Biochemist: The target is a bacterial molybdopterin oxidoreductase, with this sequence: MKKVTEYICIQCPMGCPLQLTHEAKEIIEIEGYTCNRGAKYARQEFTDPRRSLSTTISIEGALWGRLPVKVTQPLPKNRVIEAAKVIHSLKVKSPVKRGQVLIKNILGDEGSDVVACRSM

The starting nanobody, numbered sequentially like the target, is: QVKLEESGGGSVQAGGSLRLSCAASGHLDNVIYMGWFRQVPGKEREGVARIIVRFGFTWYADSVRDRFTISQDNAKNTVYLQMNSLKLEDTAIYYCTLAKYNTYYYDDDLEVWGQGTQVTVSS

Structure prediction before any mutation:
Amino acid sequence: MKKVTEYICIQCPMGCPLQLTHEAKEIIEIEGYTCNRGAKYARQEFTDPRRSLSTTISIEGALWGRLPVKVTQPLPKNRVIEAAKVIHSLKVKSPVKRGQVLIKNILGDEGSDVVACRSM
Amino acid sequence: QVKLEESGGGSVQAGGSLRLSCAASGHLDNVIYMGWFRQVPGKEREGVARIIVRFGFTWYADSVRDRFTISQDNAKNTVYLQMNSLKLEDTAIYYCTLAKYNTYYYDDDLEVWGQGTQVTVSS
């Protein structure tokens, strides 16, 4: 049974409305894009949705008590909450340097490190 | 300063089971996860399973999902890998790993590795 799932392309300011026709997990057709980036975006979002994660953690010994951090690669959408809980449990001490790795390979995703967004 | 001791490796027929253990000792204040990597000679190491020790969240490689189970005994600072329905391609050296987060100026020893234990699956 065919289904149509809709996305709004976020690859450029145009925001193309996309329609992805599929049967179960098999993609049949993608419509509504004006450039190849739209088709690629819909396919990726349907098969392997991912989200960026940036947040803050506790830091001691700096002028501010919160250190902004990010994950260096997008994480699977269904695991972002778990990752956020792990990251929020961290307590680090100043000084830290921008780009310093705090956790390697969070949640098993290769190359998905948690790093400091600024020096403090 | 952190030490990992693996046990439970050995030989088993395809379809059989083994249970690996890894006990951690030393300074464990900032541990994030413990887990297992494996390495076939001539190939790169690959992650097998991990557990976030504080929350119990688990991760498994696709190749072992539904066959392997990682668990922990926090009172003994020990993790276990139950390996069921073993296949020939599971033959490897299995390394216990432990990851910490940085609480000081330098980024030393964020990952600690055991010496490895051989798992051999024969037909």

Structural biologist: None of these binders has been made or assayed, so every structure and binding effect here is a prediction.

Biochemist: What does Y33W + Y104F do to the nanobody?

Structural biologist: Predicted binding is essentially unchanged, so the starting design remains the parent. In CDR1, Y33 hydrogen-bonds to the target's K104 backbone, and tryptophan bonds to neighboring N105 instead. In CDR3, F104 rests against target K93, while binder I52 and Y105 lose contacts. The gains and losses may cancel.

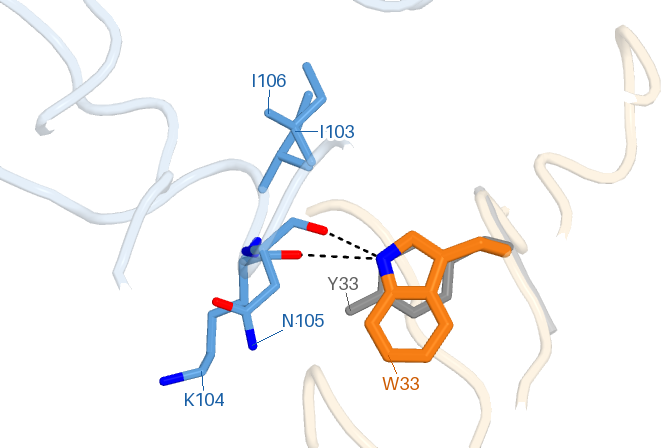
Y33W beside target K104 and N105, with the old side chain gray, the new one orange and target residues blue. In every panel, a dashed line is a polar contact in that particular model; a bond that most other predictions lack is treated as absent in the text.

Biochemist: And F55R + W59F, both in CDR2?

Structural biologist: That mutant is predicted to bind worse. In the parent, F55 covers target K85, V86 and S89, while W59 lies against R79, L107 and G108. The mutant cannot be placed reliably, but a positive charge near K85 and a smaller ring at 59 could each be unfavorable.

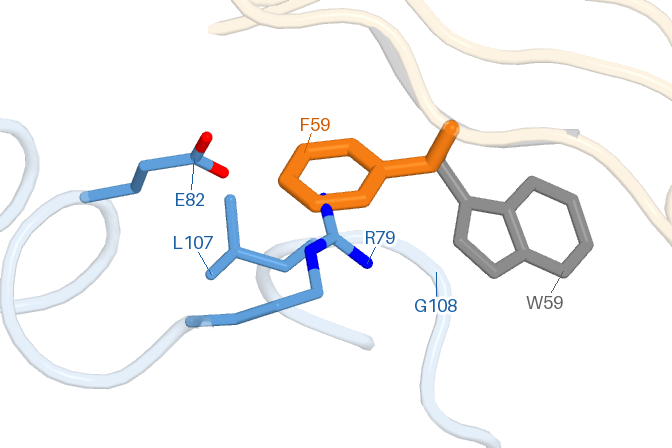
W59F overlaid on the parent's pose, near target R79, L107 and G108.

Biochemist: How about R50L + F57T + E111W?

Structural biologist: A large predicted loss, with no dependable pose. Leucine cannot make R50's hydrogen bond to the target's N105 backbone, and threonine offers less surface than F57 to target E82, K85 and V86. Binder E111 only grazes the target, but tryptophan adds considerable bulk there. Any of these could contribute.

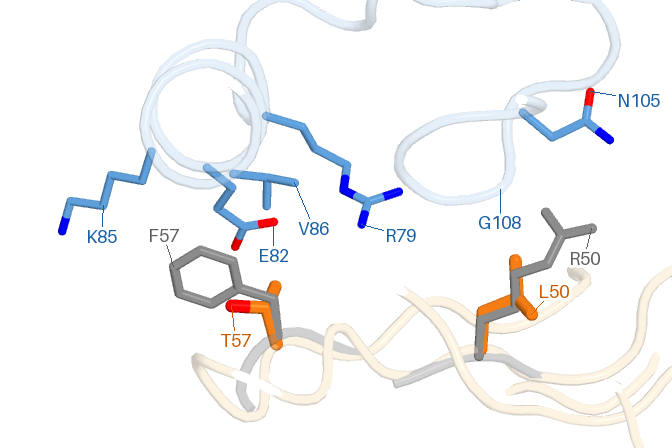
F57T and R50L overlaid on the parent's pose, near target E82, K85, V86 and N105.

Biochemist: What happens with R54S + N102G + L110N?

Structural biologist: Predicted affinity decreases, and the binding geometry becomes uncertain. The parent's R54 touches target S89, N102 skims the stretch from Q100 to L102, and L110 meets V101. Glycine may loosen CDR3, and asparagine is a poor substitute for leucine against a valine.

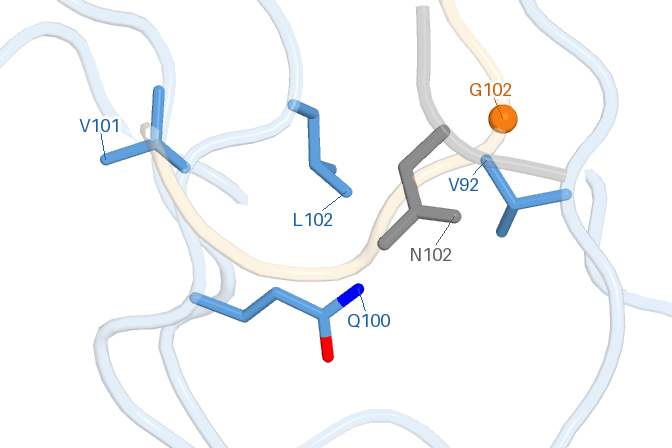
N102G overlaid on the parent's pose, with target V92, Q100, V101 and L102.

Biochemist: And I52M + R54N + Y101M?

Structural biologist: It is a poorer predicted binder, again without a trustworthy pose. Besides R54's contact, the mutations disturb I52 against target V86 and Y101 against target L90, K91 and V92. Methionine is hydrophobic, but perhaps too flexible to fit these surfaces as well.

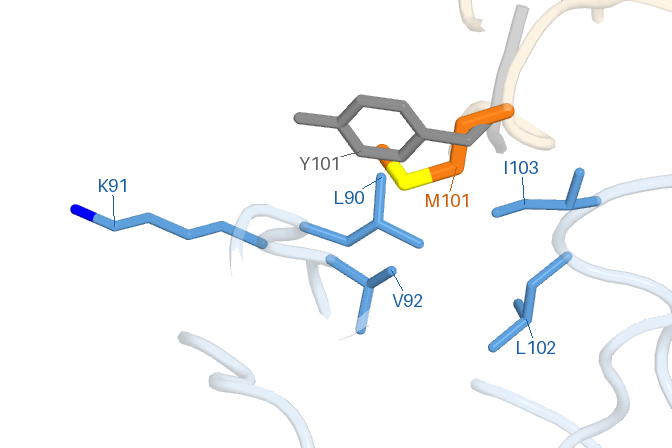
Y101M among target L90, K91, V92, L102 and I103.

Biochemist: What about R54G + N102R?

Structural biologist: This is a predicted gain, and it becomes the parent. Where asparagine hardly reached the target, R102 lies along Q100 and L102, hydrogen-bonds to the V101 backbone, and pairs its own backbone with that of L102. G54 gives up target S89, and binder L110 leaves V101. The new anchoring at 102 probably outweighs those losses, though neither mutation appears alone.

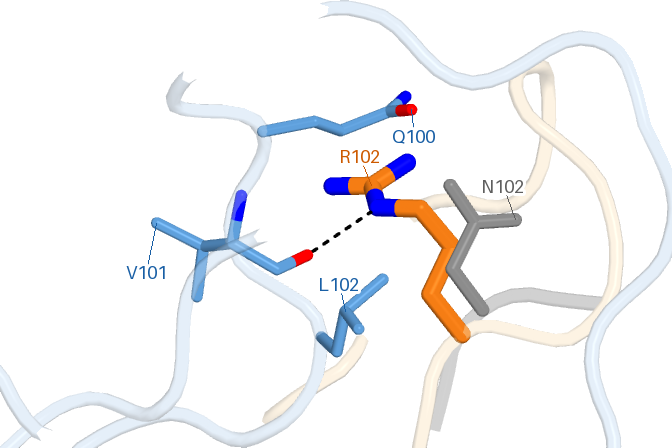
N102R alongside target Q100, V101 and L102.

Biochemist: On that parent, what does Y33R + F55Y + F57L do?

Structural biologist: It ranks worse. R33 trades tyrosine's bond to target K104 for bonds to the N105 and I106 backbone. However, Y55 loses target V86, and L57 keeps only a glancing contact with K85. Binder R50 also sits near the target's like-charged R79. Extra hydrogen bonds apparently fail to offset reduced coverage of the helix.

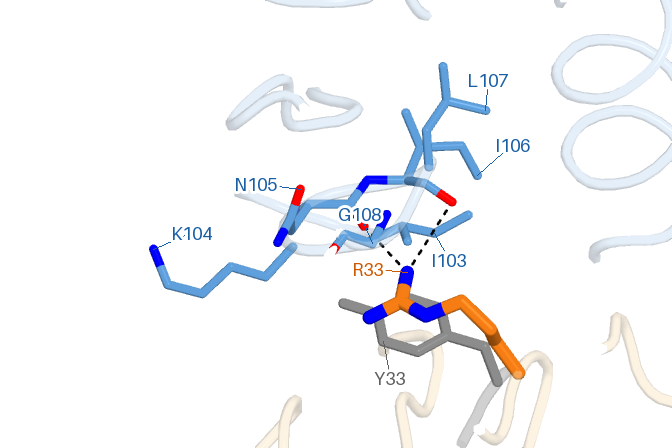
Y33R beside the target segment from I103 to G108.

Biochemist: And the shorter side chains of I32V + I52V + E111D?

Structural biologist: They leave the ranking about level, so the parent stays. V32 still touches target I103, and V52 still touches V86, suggesting that a compact branched side chain suffices at both. D111 adds a salt bridge to target K104 where glutamate had no lasting contact, but with no evident net benefit.

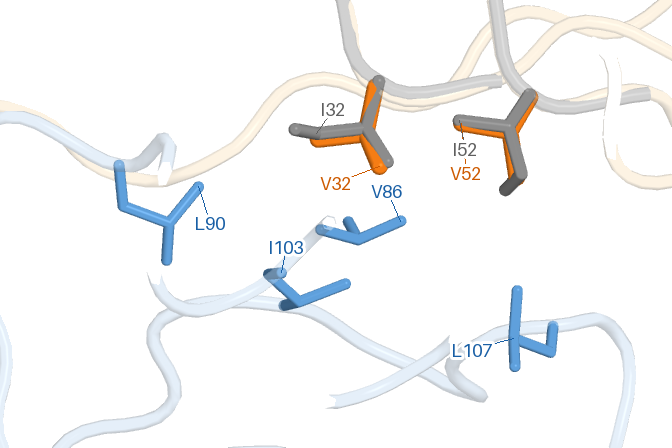
I32V and I52V with target V86, L90, I103 and L107.

Biochemist: How does Y33L + Y104F fare?

Structural biologist: It is predicted to bind worse. Leucine cannot hydrogen-bond to target K104 and only brushes I106, while F104 meets target K93 just as tyrosine does. Position 33 is the likelier cause, since Y104F is tolerated alongside W33, which retains a backbone bond, although that is on an earlier parent.

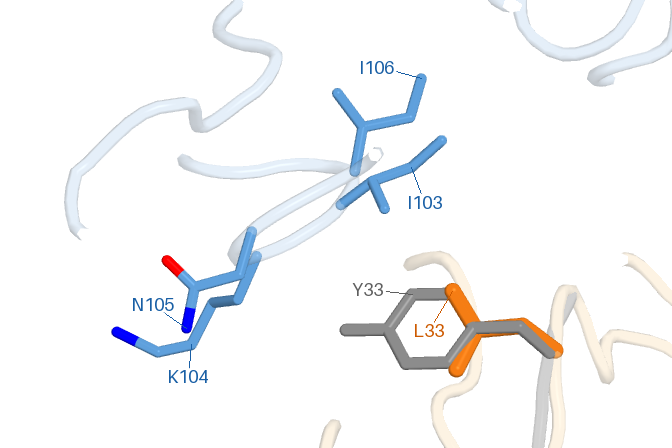
Y33L near target I103, K104, N105 and I106.

Biochemist: What comes of G54K + R102Y + Y104N?

Structural biologist: Predicted affinity increases, and all three carry forward. Y102 keeps the backbone pairing with target L102 and the contact with Q100. It loses arginine's bond to V101, but reaches V96 and bonds to the P95 backbone, so the ring seems to suit this partly hydrophobic loop. K54 bonds to the target's S89 backbone, and N104 to that of S94. Elsewhere, Y33 loses its bond to target K104, and F55 and F57 leave V86. The credit cannot be divided.

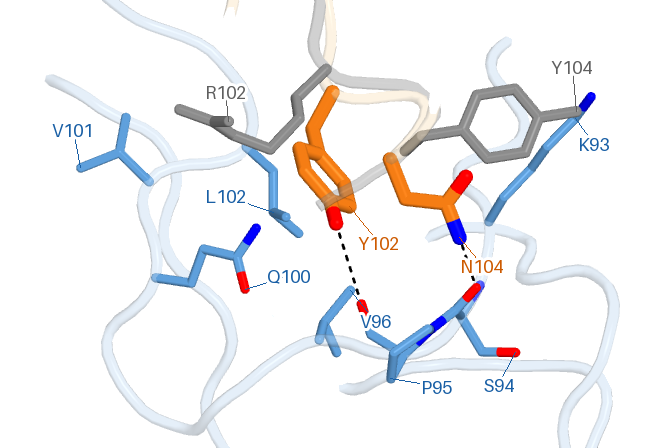
R102Y and Y104N beside target K93 to V96 and Q100 to L102.

Biochemist: Next, what about I52L + Y105M?

Structural biologist: The mutant ranks far worse and has no well-defined pose. The parent's I52 contacts target V86, and Y105 contacts K93. Since valine is tolerated at 52, branching close to the backbone may matter there, but losing the ring at 105 is also a plausible cause.

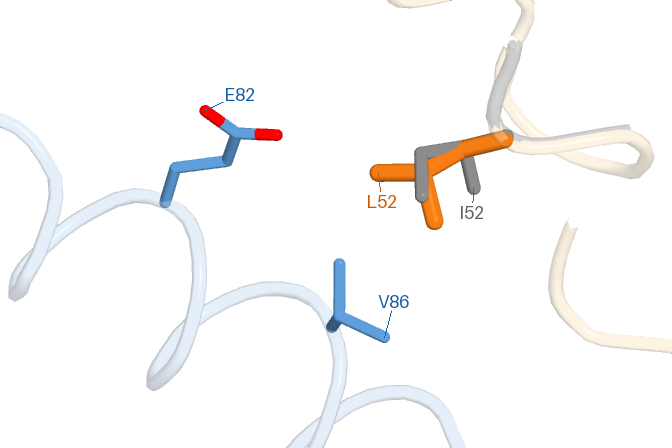
I52L overlaid on the parent's pose, near target E82 and V86.

Biochemist: And R50M + T103W + Y105W?

Structural biologist: Predicted affinity decreases sharply, and the nanobody shifts on the target. M50 touches target L107 and removes the repulsion from R79, but forfeits arginine's salt bridge to E82. W103 engages target K93 through both contact and a backbone bond, while W105 loses it. Binder N104's bond to S94 also goes. The lost salt bridge or the added bulk may drive the shift.

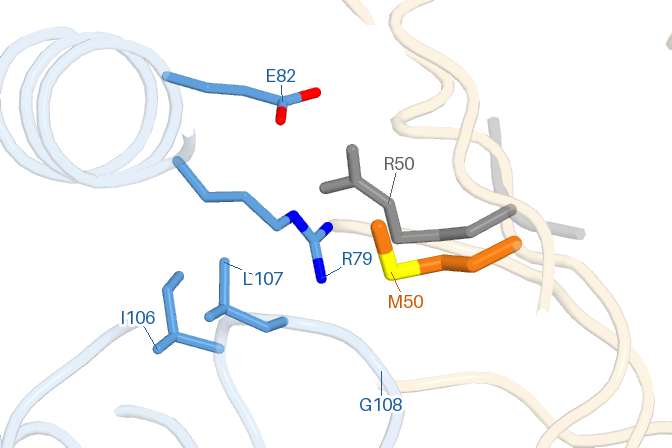
R50M near target R79, E82 and L107.

Biochemist: What does Y102N + T103S + N104Y give?

Structural biologist: A much poorer predicted binder. Asparagine at 102 hardly meets the target, losing tyrosine's contact with V96 and its bonds to P95 and L102. S103 gains a backbone bond with target K93, while Y104 loses the one to S94. Position 102 is the main suspect, because asparagine makes equally little contact in the starting design.

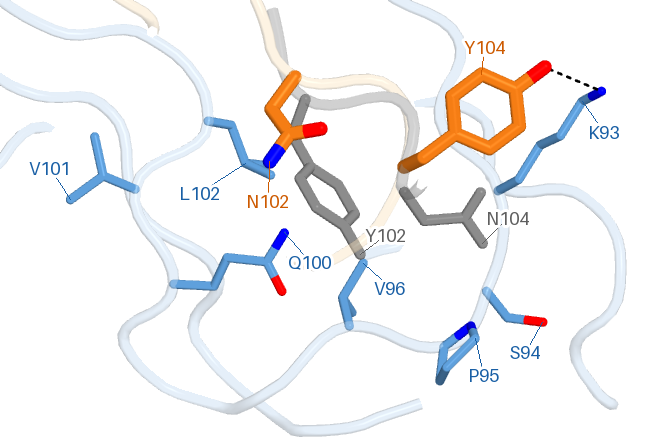
Y102N and N104Y beside target K93 to V96 and Q100 to L102.

Biochemist: How about Y105S + L110F?

Structural biologist: That is predicted to bind far worse, and its placement is unresolved. Serine removes the ring lying against target K93, while phenylalanine may be too bulky where L110 fits against target V101 and L102. Their effects cannot be separated.

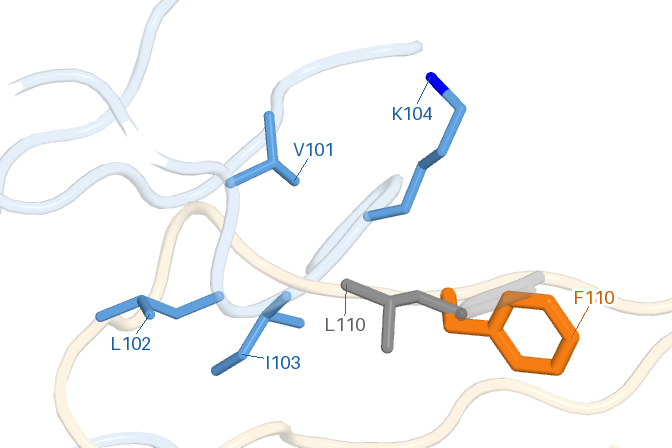
L110F overlaid on the parent's pose, beside target V101 to K104.

Biochemist: And Y101L + N104Y?

Structural biologist: This pair ranks better and becomes the parent. Y101 touches target L90 and K91, whereas leucine nestles among L90, V92, L102 and I103, a hydrophobic cluster that plausibly suits its branched shape. Y104 exchanges its K93 contact and S94 bond for contact with target P95, and binder Y105 takes over bonding to S94. N104Y also appears in a much poorer predicted binder, so its value here is uncertain.

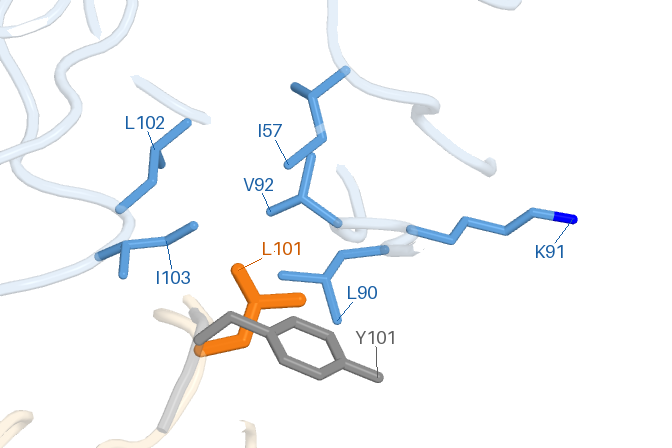
Y101L among target I57, L90, V92, L102 and I103.

Biochemist: From there, what does R50G + K100P + Y104D do?

Structural biologist: It brings a large predicted loss, with no reliable pose. Glycine removes R50's salt bridge to target E82 and its bond to the I106 backbone, and aspartate removes the ring against target P95. Binder K100 makes little contact, but proline could distort CDR3.

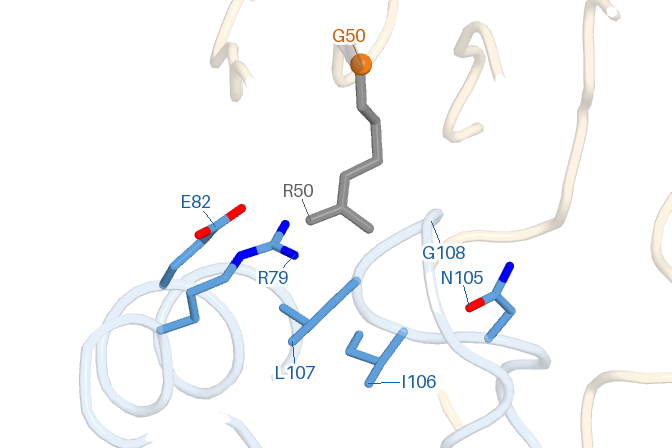
R50G overlaid on the parent's pose, near target R79, E82 and I106.

Biochemist: What about Y102R + T103P?

Structural biologist: It ranks far worse. R102 keeps the pairing with target L102 and bonds to the K93 and P95 backbone, but loses V96. Neither threonine nor proline at 103 holds a contact. Farther away, framework F37 leaves target G108 and D109, and R50 loses its salt bridge. Arginine is part of an earlier predicted gain, so proline may be the larger problem.

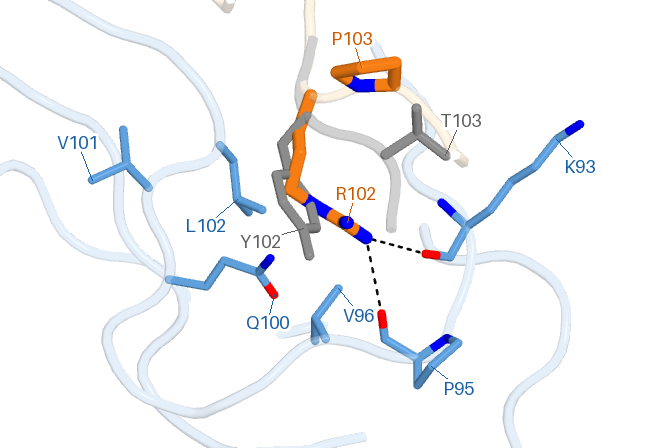
Y102R and T103P near target K93, P95, V96 and L102.

Biochemist: And A99D + T103P?

Structural biologist: Predicted affinity decreases steeply, and the pose moves. A99 just reaches target K104, but aspartate makes no stable contact, and P103 only skims target Q100. Binder F37 again loses G108 and D109. These slight local changes explain little, although the shared proline suggests an altered CDR3 shape.

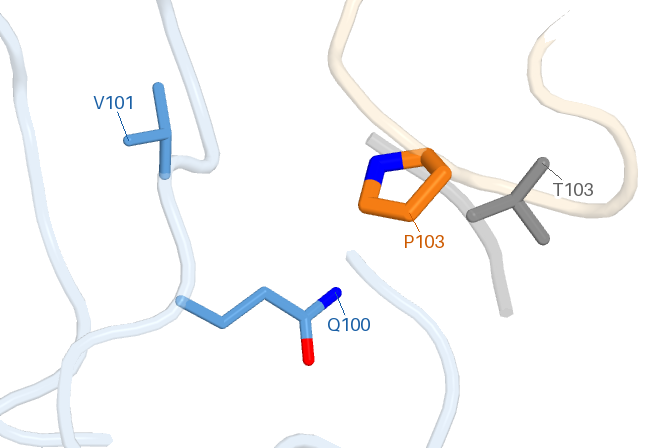
T103P near target Q100 and V101.

Biochemist: Which design ranks best overall?

Structural biologist: The parent from Y101L + N104Y, which differs from the start by R54K + Y101L + N102Y. It is a far better predicted binder, with a moderately confident interface. Its sequence is: QVKLEESGGGSVQAGGSLRLSCAASGHLDNVIYMGWFRQVPGKEREGVARIIVKFGFTWYADSVRDRFTISQDNAKNTVYLQMNSLKLEDTAIYYCTLAKLYTYYYDDDLEVWGQGTQVTVSS

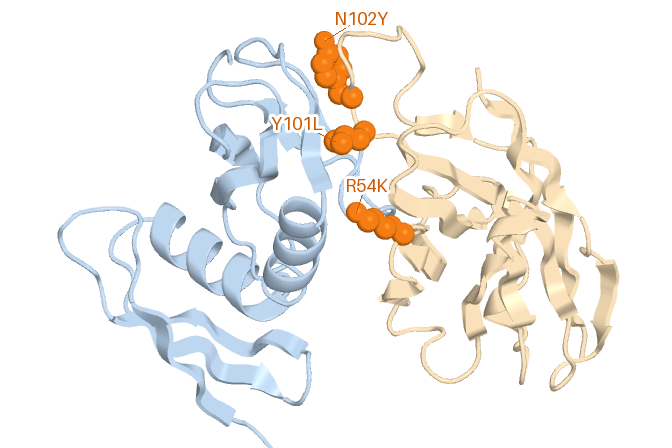
The final complex, with the target pale blue, the binder pale orange and side chains that differ from the start as orange spheres.

Biochemist: So what does this target want from a binder?

Structural biologist: The predictions favor a CDR3 with leucine at 101, in the target's L90, V92, L102 and I103 cluster, and tyrosine at 102, covering V96 and Q100 while pairing with the L102 backbone. They also favor keeping Y104 and Y105 by target P95 and S94, and L110 against V101.

Outside CDR3, they favor isoleucine or valine at 32 and 52, an aromatic hydrogen-bond donor at 33, and the aromatic residues at 55, 57 and 59. Arginine at 50 bridges to target E82 despite nearby R79, while 54 seems more permissive.

Proline at 103, replacing R50, a short side chain at 102, and replacing Y105 or L110 all accompany predicted losses. Since every mutant combines mutations, these preferences remain inferences.